# Side-chain preferences of a minibinder against a resolvase helix-turn-helix domain

A leucine ringed by the starting binder's hydrophobic side chains marks this site on the target, the helix-turn-helix domain of a bacterial resolvase family protein.

Target sequence: MASYTEDQLVRAIELYKDKANNGMRLRDILKETNVPSSALYSTIREQEVELQGKTKVTEYPNLEKALELYADRGSNGLTVNSIASKYGIPTSRLYLEIDIRGIKPRMKGRKYTEKDVHRAVDLYINRPTNGLKVKDILAQTSVTQTALYGELNRRGIVSIDKNKEQKDLNSLMRRKGNLDKAVELFIHKDTYGLTVTKILKIAKVSTTTLYGELRKRGYKID

Starting 84-residue minibinder: SFERRLARRHLRNNGGDKDEARRRLESLLEAAERMSASAAFRAFMRLLNPELTEADVAGYPVTRKELDEFLDGFEEALFAVLAQ

In silico complex, binder last:
Amino acid sequence: MASYTEDQLVRAIELYKDKANNGMRLRDILKETNVPSSALYSTIREQEVELQGKTKVTEYPNLEKALELYADRGSNGLTVNSIASKYGIPTSRLYLEIDIRGIKPRMKGRKYTEKDVHRAVDLYINRPTNGLKVKDILAQTSVTQTALYGELNRRGIVSIDKNKEQKDLNSLMRRKGNLDKAVELFIHKDTYGLTVTKILKIAKVSTTTLYGELRKRGYKID
Amino acid sequence: SFERRLARRHLRNNGGDKDEARRRLESLLEAAERMSASAAFRAFMRLLNPELTEADVAGYPVTRKELDEFLDGFEEALFAVLAQ
Repeated sequence: MASYTEDQLVRAIELYKDKANNGMRLRDILKETNVPSSALYSTIREQEVELQGKTKVTEYPNLEKALELYADRGSNGLTVNSIASKYGIPTSRLYLEIDIRGIKPRMKGRKYTEKDVHRAVDLYINRPTNGLKVKDILAQTSVTQTALYGELNRRGIVSIDKNKEQKDLNSLMRRKGNLDKAVELFIHKDTYGLTVTKILKIAKVSTTTLYGELRKRGYKID
Repeated sequence: SFERRLARRHLRNNGGDKDEARRRLESLLEAAERMSASAAFRAFMRLLNPELTEADVAGYPVTRKELDEFLDGFEEALFAVLAQ
């Protein structure tokens, strides 16, 4: 079974008891003595050796702020490393806290947050009072039409009709020049299930032409 | 403590089987000596949460020193949890 001697186990226990002073990690002790961890643990338990597992737990007073920045990274663009460095938190600790708490950033790669979607819905509901058109609401909140109407549908305010979506796409193709069509298709591609390749084919424009115009109009590409 | 919360999660992931929880950590620690610090940390993250995808753990850069210090603290925390 185990190919270790009683002397090796005694040495492992002595090293473990002095761990706070000798700087050895548990794996260093096991490696040096060639003792299985199960043998060390059983002996520690049997002999009632004081556990050296006192954590070096450092409280990080800015941890909650760091986690909030992580939740907003879809809007702020910050990396985990930069957030951790900003608040003096080990990067590994921040990753683990994120995972343990189940924190997901709002809409990866999006210009808007869930709060922006709720604000857009409030503006939509109050259109009779505020006079805003849907385009104005989308511009002010930076949400997509899909996000707004998806939330409106979930709240039962608007019913989404897929046949209407196809008819709206067809109408767009009739009324716009090729470049304007490409831009409108790109803006709504997720709603209509279009790839960029398909958009280029439908609108008969080049990749360079489309992305040049998107940049000119201030849209983020990717 | 934070490490003890992680150790309890690891034990739960193994159905409360103390021997299996210990064995799987030992296997990871042995493999980690042959891996980069970042790869070893990613493997540890997936040990704690098997539902993480490769994309979920990509870009977790840690130094060897940070990894070694953390894994030592986690191993001690697991021993403490298993002693209860």

That leucine, target Leu96, lies beneath binder helices 1, 3 and 5. Helix 5 also extends to a second patch around target Leu26 and Tyr41. All structures and outcomes here are computed predictions, and none comes from experiment. Each variant is made from the template, the best design so far, and compared with it. Residues belong to the binder unless assigned to the target.

## Helix 2 and the Tyr41 patch of the target

In p.Arg4Pro/p.Arg22Tyr, the replaced Arg4 has no stable target contact, and Arg22, on helix 2, only grazes target Ser37. Predicted affinity increases, and this variant becomes the template. Pro4 makes no lasting contact, whereas Tyr22 rests against target Leu30 and Ser37, and Lys18 and Asp19 now engage target Tyr41. The ring plausibly helps seat helix 2, although neither mutation is tested alone.

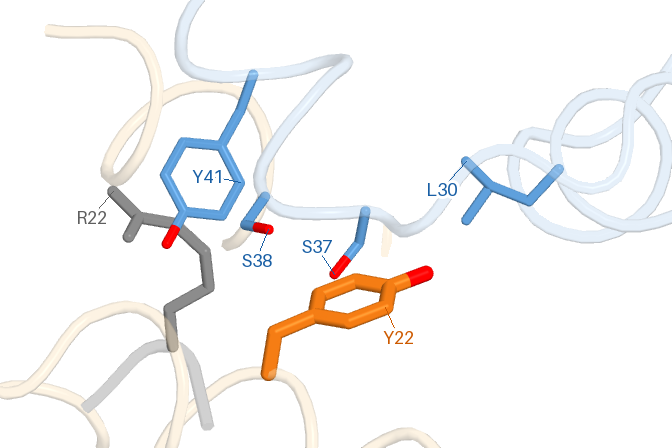
The p.Arg22Tyr site, with the old side chain in gray, the new one in orange, and target Leu30, Ser37, Ser38 and Tyr41 in blue. Throughout, dashed lines are the polar contacts of just the one model drawn; the discussion ignores those that don't recur across predictions.

The variant p.Tyr60Glu/p.Phe79Ala changes loop residue Tyr60, which lies against target Tyr95, and Phe79 of helix 5, which sits among target Tyr16, Leu26, Leu40, Tyr41 and Ile44. It scores far below the template and has no reliable binding pose. Lost aromatic packing at either patch could be responsible.

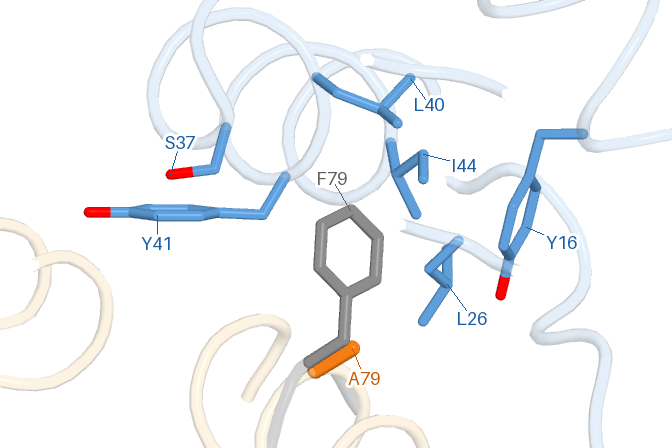
The p.Phe79Ala site overlaid on the template's pose, with target Tyr16, Leu26, Ser37, Leu40, Tyr41 and Ile44.

With p.Tyr22Arg/p.Leu52Ile, the mutations fall on the ring covering target Leu30 and Ser37 and on a loop leucine that brushes target Asp99. Predicted affinity decreases. The binder shifts, Arg22 meets target Ser38, Ile52 has no steady partner, and helix 2 loses its packing and hydrogen bond with target Tyr41. This supports a seating role for Tyr22.

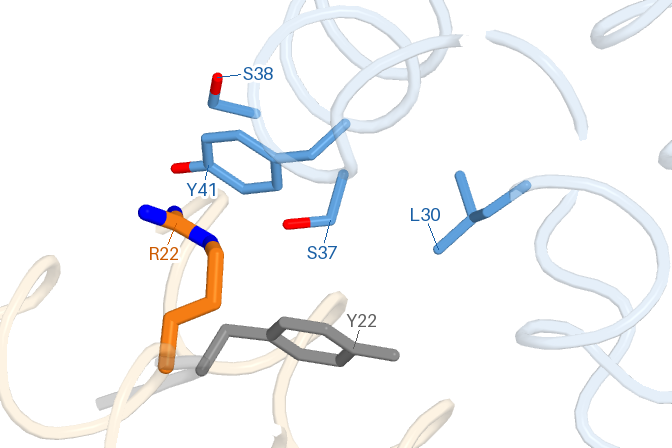
The p.Tyr22Arg site with target Leu30, Ser37, Ser38 and Tyr41.

Asp19 hydrogen-bonds to target Tyr41, while Leu82 leans on that ring and bonds through its backbone to target Arg45. Replacing both, p.Asp19Val/p.Leu82Glu scores far below the template, with no dependable placement. Valine cannot supply the side-chain hydrogen bond, and glutamate probably suits an aromatic surface less well than leucine does.

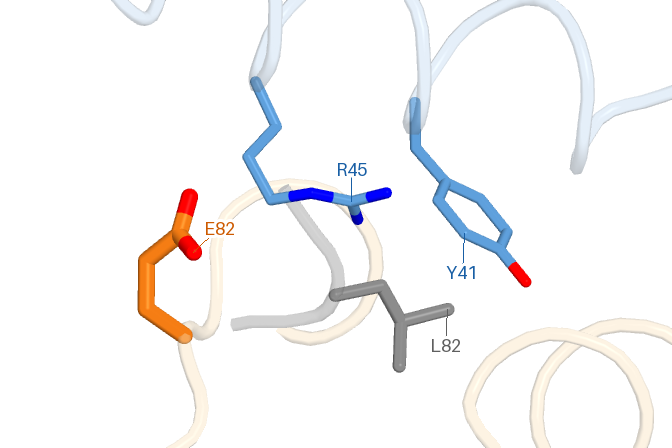
The p.Leu82Glu site overlaid on the template's pose, with target Tyr41 and Arg45.

## Along helix 5

The pair p.Tyr60Leu/p.Phe70Trp alters the rings that contact target Tyr95 and Leu96, respectively. Predicted affinity decreases sharply, and the binder's position becomes uncertain. Tryptophan may be too bulky at position 70, or leucine may not reproduce the flat face of Tyr60.

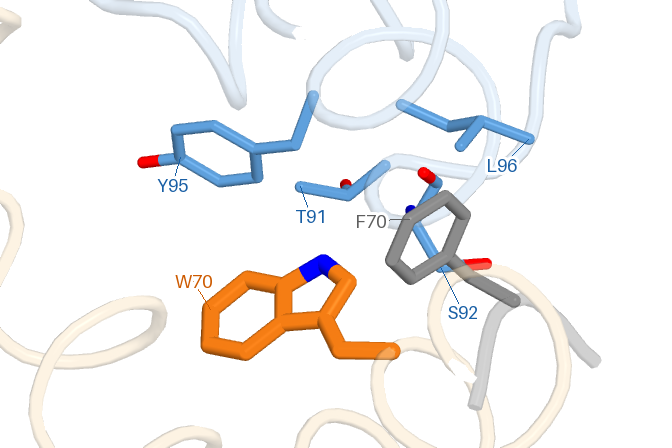
The p.Phe70Trp site with target Thr91, Ser92, Tyr95 and Leu96.

In p.Glu66Met/p.Ala80Trp, the original Glu66 hydrogen-bonds to the backbone of target Thr91, and Ala80 just reaches target Leu51. The variant scores far below the template. Trp80 packs against target Leu51, but Met66 only skims target Thr91 and Ser92, and Val62 leaves that serine. The added hydrophobic contact may not repay the lost polar anchor.

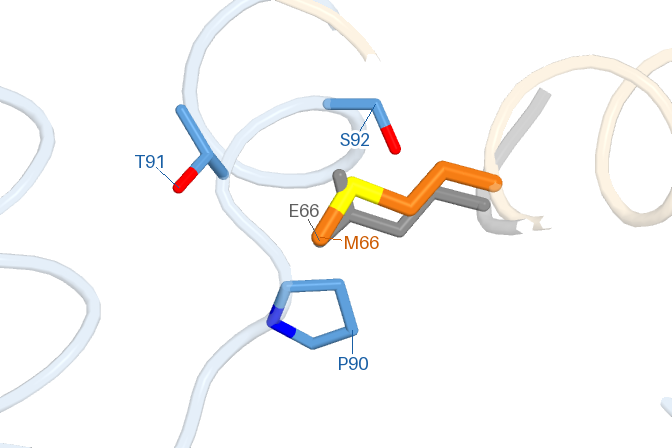
The p.Glu66Met site with target Pro90, Thr91 and Ser92.

The variant p.Leu6Asp/p.Glu66Arg replaces the same hydrogen-bonding glutamate along with Leu6, a helix 1 residue resting on target Ile100. A large decrease in predicted affinity follows, without a trustworthy pose. Both mutations are plausible causes: aspartate brings charge to a nonpolar contact, and arginine cannot take over a carboxylate's role as hydrogen-bond acceptor.

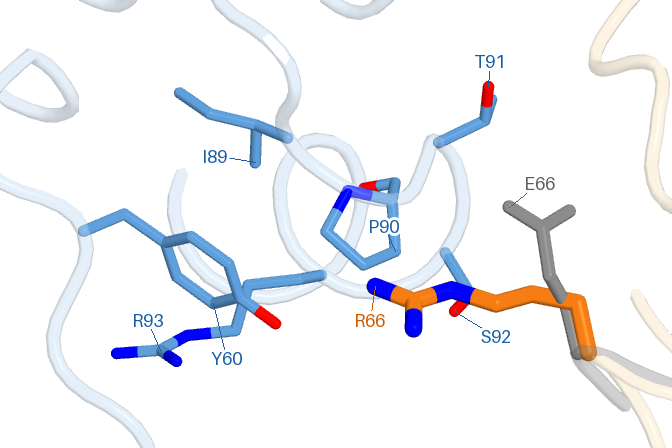
The p.Glu66Arg site overlaid on the template's pose, with target Tyr60, Ile89, Pro90, Thr91, Ser92 and Arg93.

Next, p.Glu76Leu/p.Phe79Arg changes the ring in the pocket beside target Tyr41 together with Glu76, which forms a salt bridge with target Lys19, touches target Leu26 and Gly53, and bonds to the backbone of target Lys54. It scores far below the template and cannot be placed with confidence. Both sites are probably mismatched, with a nonpolar group facing polar partners and a charge facing a hydrophobic pocket.

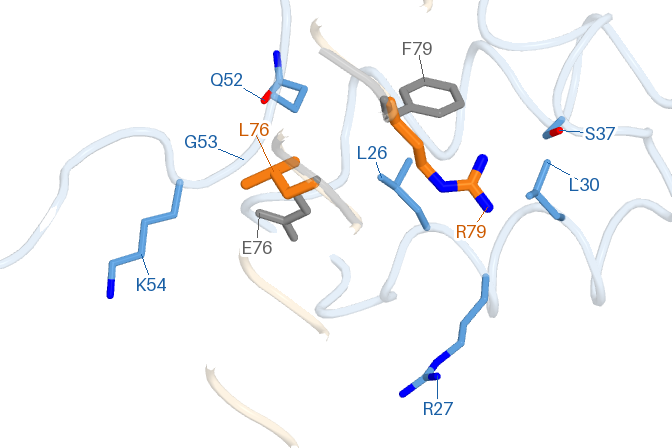
The p.Glu76Leu/p.Phe79Arg sites overlaid on the template's pose, with target Leu26, Arg27, Leu30, Ser37, Gln52, Gly53 and Lys54.

Asp72 lies against target Arg25 and pairs with target Arg27, while Ala83 contacts target Tyr41. With p.Asp72Trp/p.Ala83Met, predicted affinity decreases steeply, and no reliable complex emerges. Loss of the salt bridge or crowding by either larger side chain could account for this.

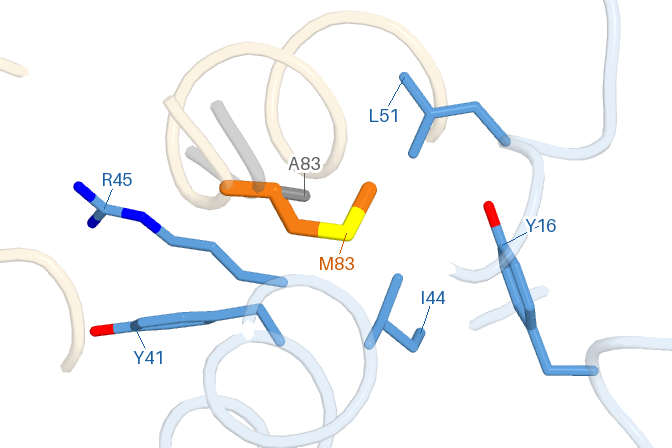
The p.Ala83Met site with target Tyr16, Tyr41, Ile44, Arg45 and Leu51.

## Around Leu96 of the target

The variant p.Phe2Val/p.Pro61Glu replaces Phe2, which spans target Arg93, Leu96 and Glu97 from helix 1, and loop residue Pro61, which meets target Tyr95. It scores far above the template, and both mutations are carried forward. Val2 keeps the old partners and adds target Ile100, which Arg5 now also reaches. Glu61 only brushes target Asn81, Thr91 and Tyr95, while Val62 settles against that tyrosine. The smaller valine may let helix 1 sit closer, or removing proline may relax the loop.

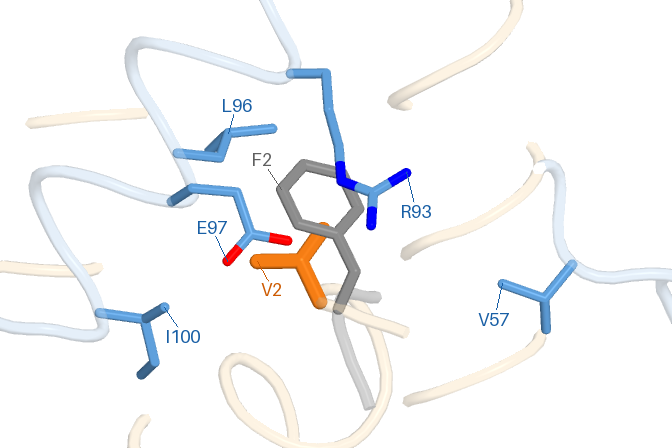
The p.Phe2Val site with target Val57, Arg93, Leu96, Glu97 and Ile100.

In p.Tyr22Arg/p.Phe70Tyr, the outgoing Tyr22 covers target Leu30 and Ser37, and Phe70 contacts target Leu96. Predicted affinity decreases greatly. Arg22 retains only the serine contact. Tyr70 touches target Ser92 and Leu96, but Val2 loses that leucine and Arg9 loses target Ile100. The added hydroxyl may disturb this patch, compounding the removal of Tyr22.

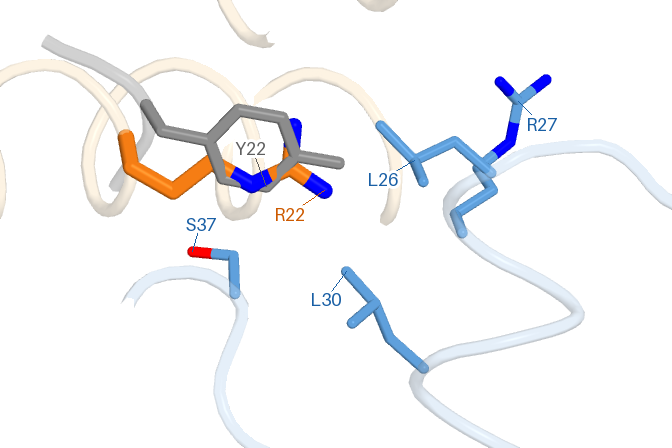
The p.Tyr22Arg site with target Leu26, Arg27, Leu30 and Ser37.

## Charged borders of the two patches

Arg5 rests on target Ile100, near the like charge of target Arg101. Glu75 contacts target Leu26 and holds target Arg27 by both a salt bridge and a hydrogen bond to its backbone. Changing the two in p.Arg5Phe/p.Glu75Tyr gives a variant that scores below the template. In a shifted pose, Phe5 stays on target Ile100, and Tyr75 lies across target Leu26, Arg27 and Leu30. Packing seems not to replace the glutamate's polar bonds.

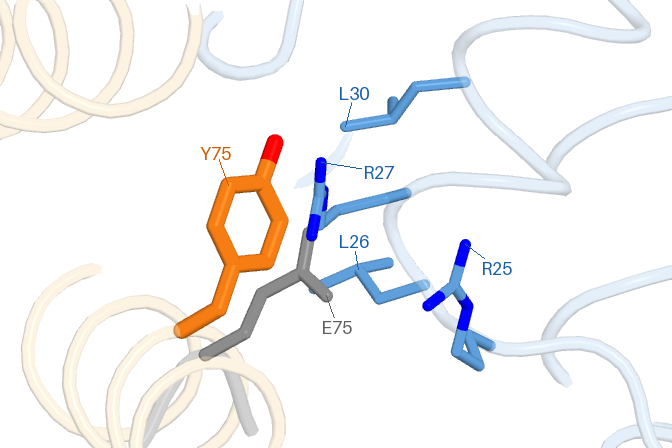
The p.Glu75Tyr site with target Arg25, Leu26, Arg27 and Leu30.

The pair p.Asn49Arg/p.Leu82Trp alters a loop asparagine hydrogen-bonded to target Asp99 and the leucine on target Tyr41. Predicted affinity decreases sharply. Arg49 forms a salt bridge with that aspartate and bonds to its backbone, and Trp82 keeps the tyrosine contact, so the local contacts do not explain the result. Elsewhere, Val2 and Arg9 lose target Ile100, perhaps because added bulk alters the fit.

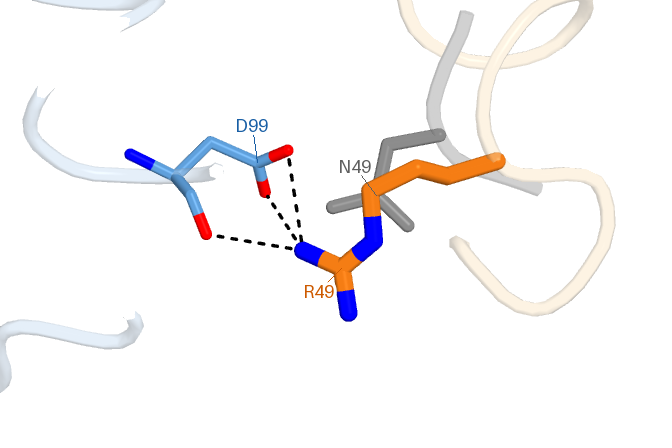
The p.Asn49Arg site with target Asp99.

The variant p.Glu76Pro/p.Phe79Tyr changes the glutamate contacting target Lys19, Gly53 and Lys54, and the phenylalanine in the hydrophobic pocket. It scores below the template. Pro76 keeps only the glycine contact. Tyr79 stays in the pocket and bonds to the backbone of target Ser37 and Tyr41, but loses target Tyr16. The missing salt bridge, proline's strain on the helix or burial of a hydroxyl may each contribute.

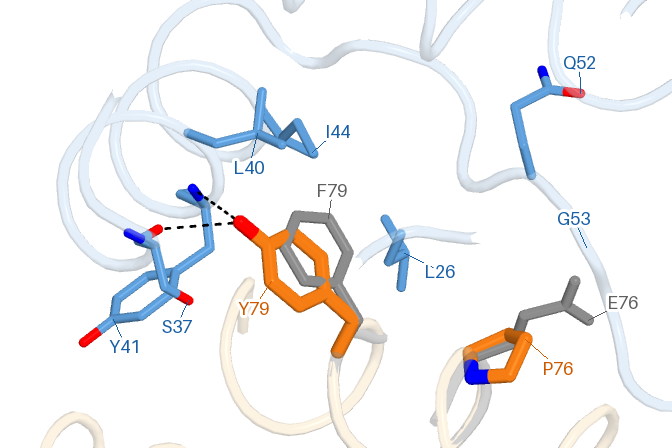
The p.Glu76Pro/p.Phe79Tyr sites with target Leu26, Ser37, Leu40, Tyr41, Ile44, Gln52 and Gly53.

On helix 2, p.Lys18Arg/p.Glu20Val replaces Lys18, which lies on target Tyr41 close to target Arg45, and Glu20, which has no stable target contact. Predicted affinity is essentially unchanged, and the template is retained. Arg18 reproduces both the packing and the nearby like charge, while Val20 stays uninvolved, which probably explains the tie.

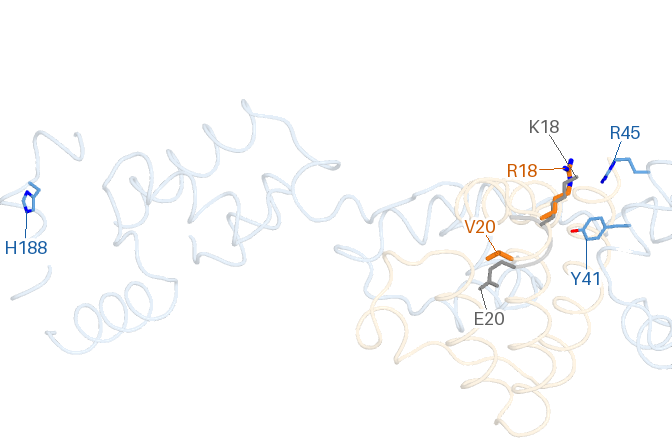
The p.Lys18Arg/p.Glu20Val sites with target Tyr41, Arg45 and His188.

In p.Phe70Thr/p.Glu76Asp, the mutations affect the ring on target Leu96 and the glutamate contacting target Lys19, Gly53 and Lys54. The variant scores above the template and replaces it. Thr70 trades the leucine contact for a hydrogen bond to target Ser92. Asp76 keeps the salt bridge and glycine contact, without the bond to target Lys54. A small polar residue may fit position 70 better, consistent with the tryptophan and tyrosine variants, though the shorter acid could also contribute.

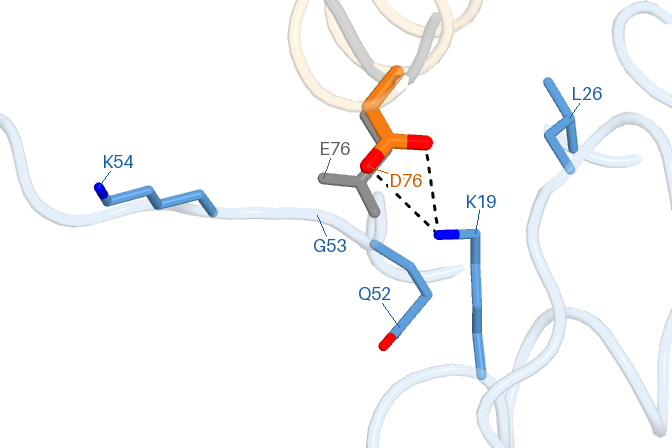
The p.Glu76Asp site with target Lys19, Leu26, Gln52, Gly53 and Lys54.

## The whole interface

The best design overall is p.Phe2Val/p.Arg4Pro/p.Arg22Tyr/p.Pro61Glu/p.Phe70Thr/p.Glu76Asp. It scores far above the starting design, and its interface is predicted with confidence.

Final sequence: SVEPRLARRHLRNNGGDKDEAYRRLESLLEAAERMSASAAFRAFMRLLNPELTEADVAGYEVTRKELDETLDGFEDALFAVLAQ

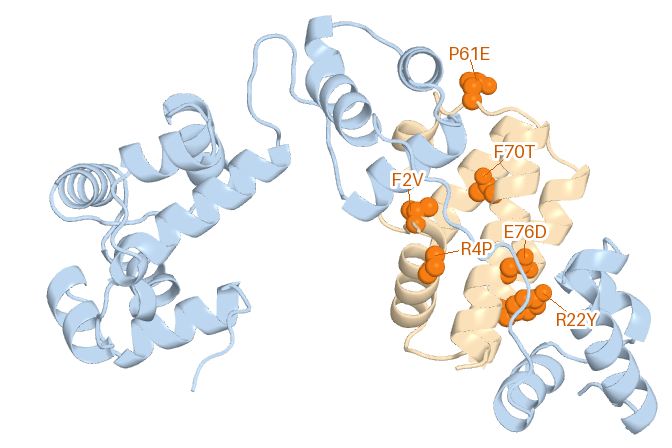
The final complex, with the target in pale blue, the binder in pale orange and side chains that differ from the start as orange spheres.

The predictions favor closely fitted packing at both patches, although paired mutations leave each single-position preference an inference. Around target Tyr95, Leu96 and Ile100, this means a compact valine at position 2, nonpolar Leu6 and Met45, and aromatic Tyr60. At the other patch, it means Phe79 in the pocket, Tyr22 over target Leu30, and Leu82 and Ala83 against target Tyr41.

At the borders, the predictions favor acids at positions 72, 75 and 76 facing target Arg27 and Lys19, with Asn49, Glu66 and Thr70 hydrogen-bonding to target Asp99, Thr91 and Ser92, respectively. They disfavor charge at positions 6, 60, 79 and 82, arginine at 22 or 49, rings larger than phenylalanine at 70, and hydrophobic replacements for the helix 5 acids, even where those add contacts.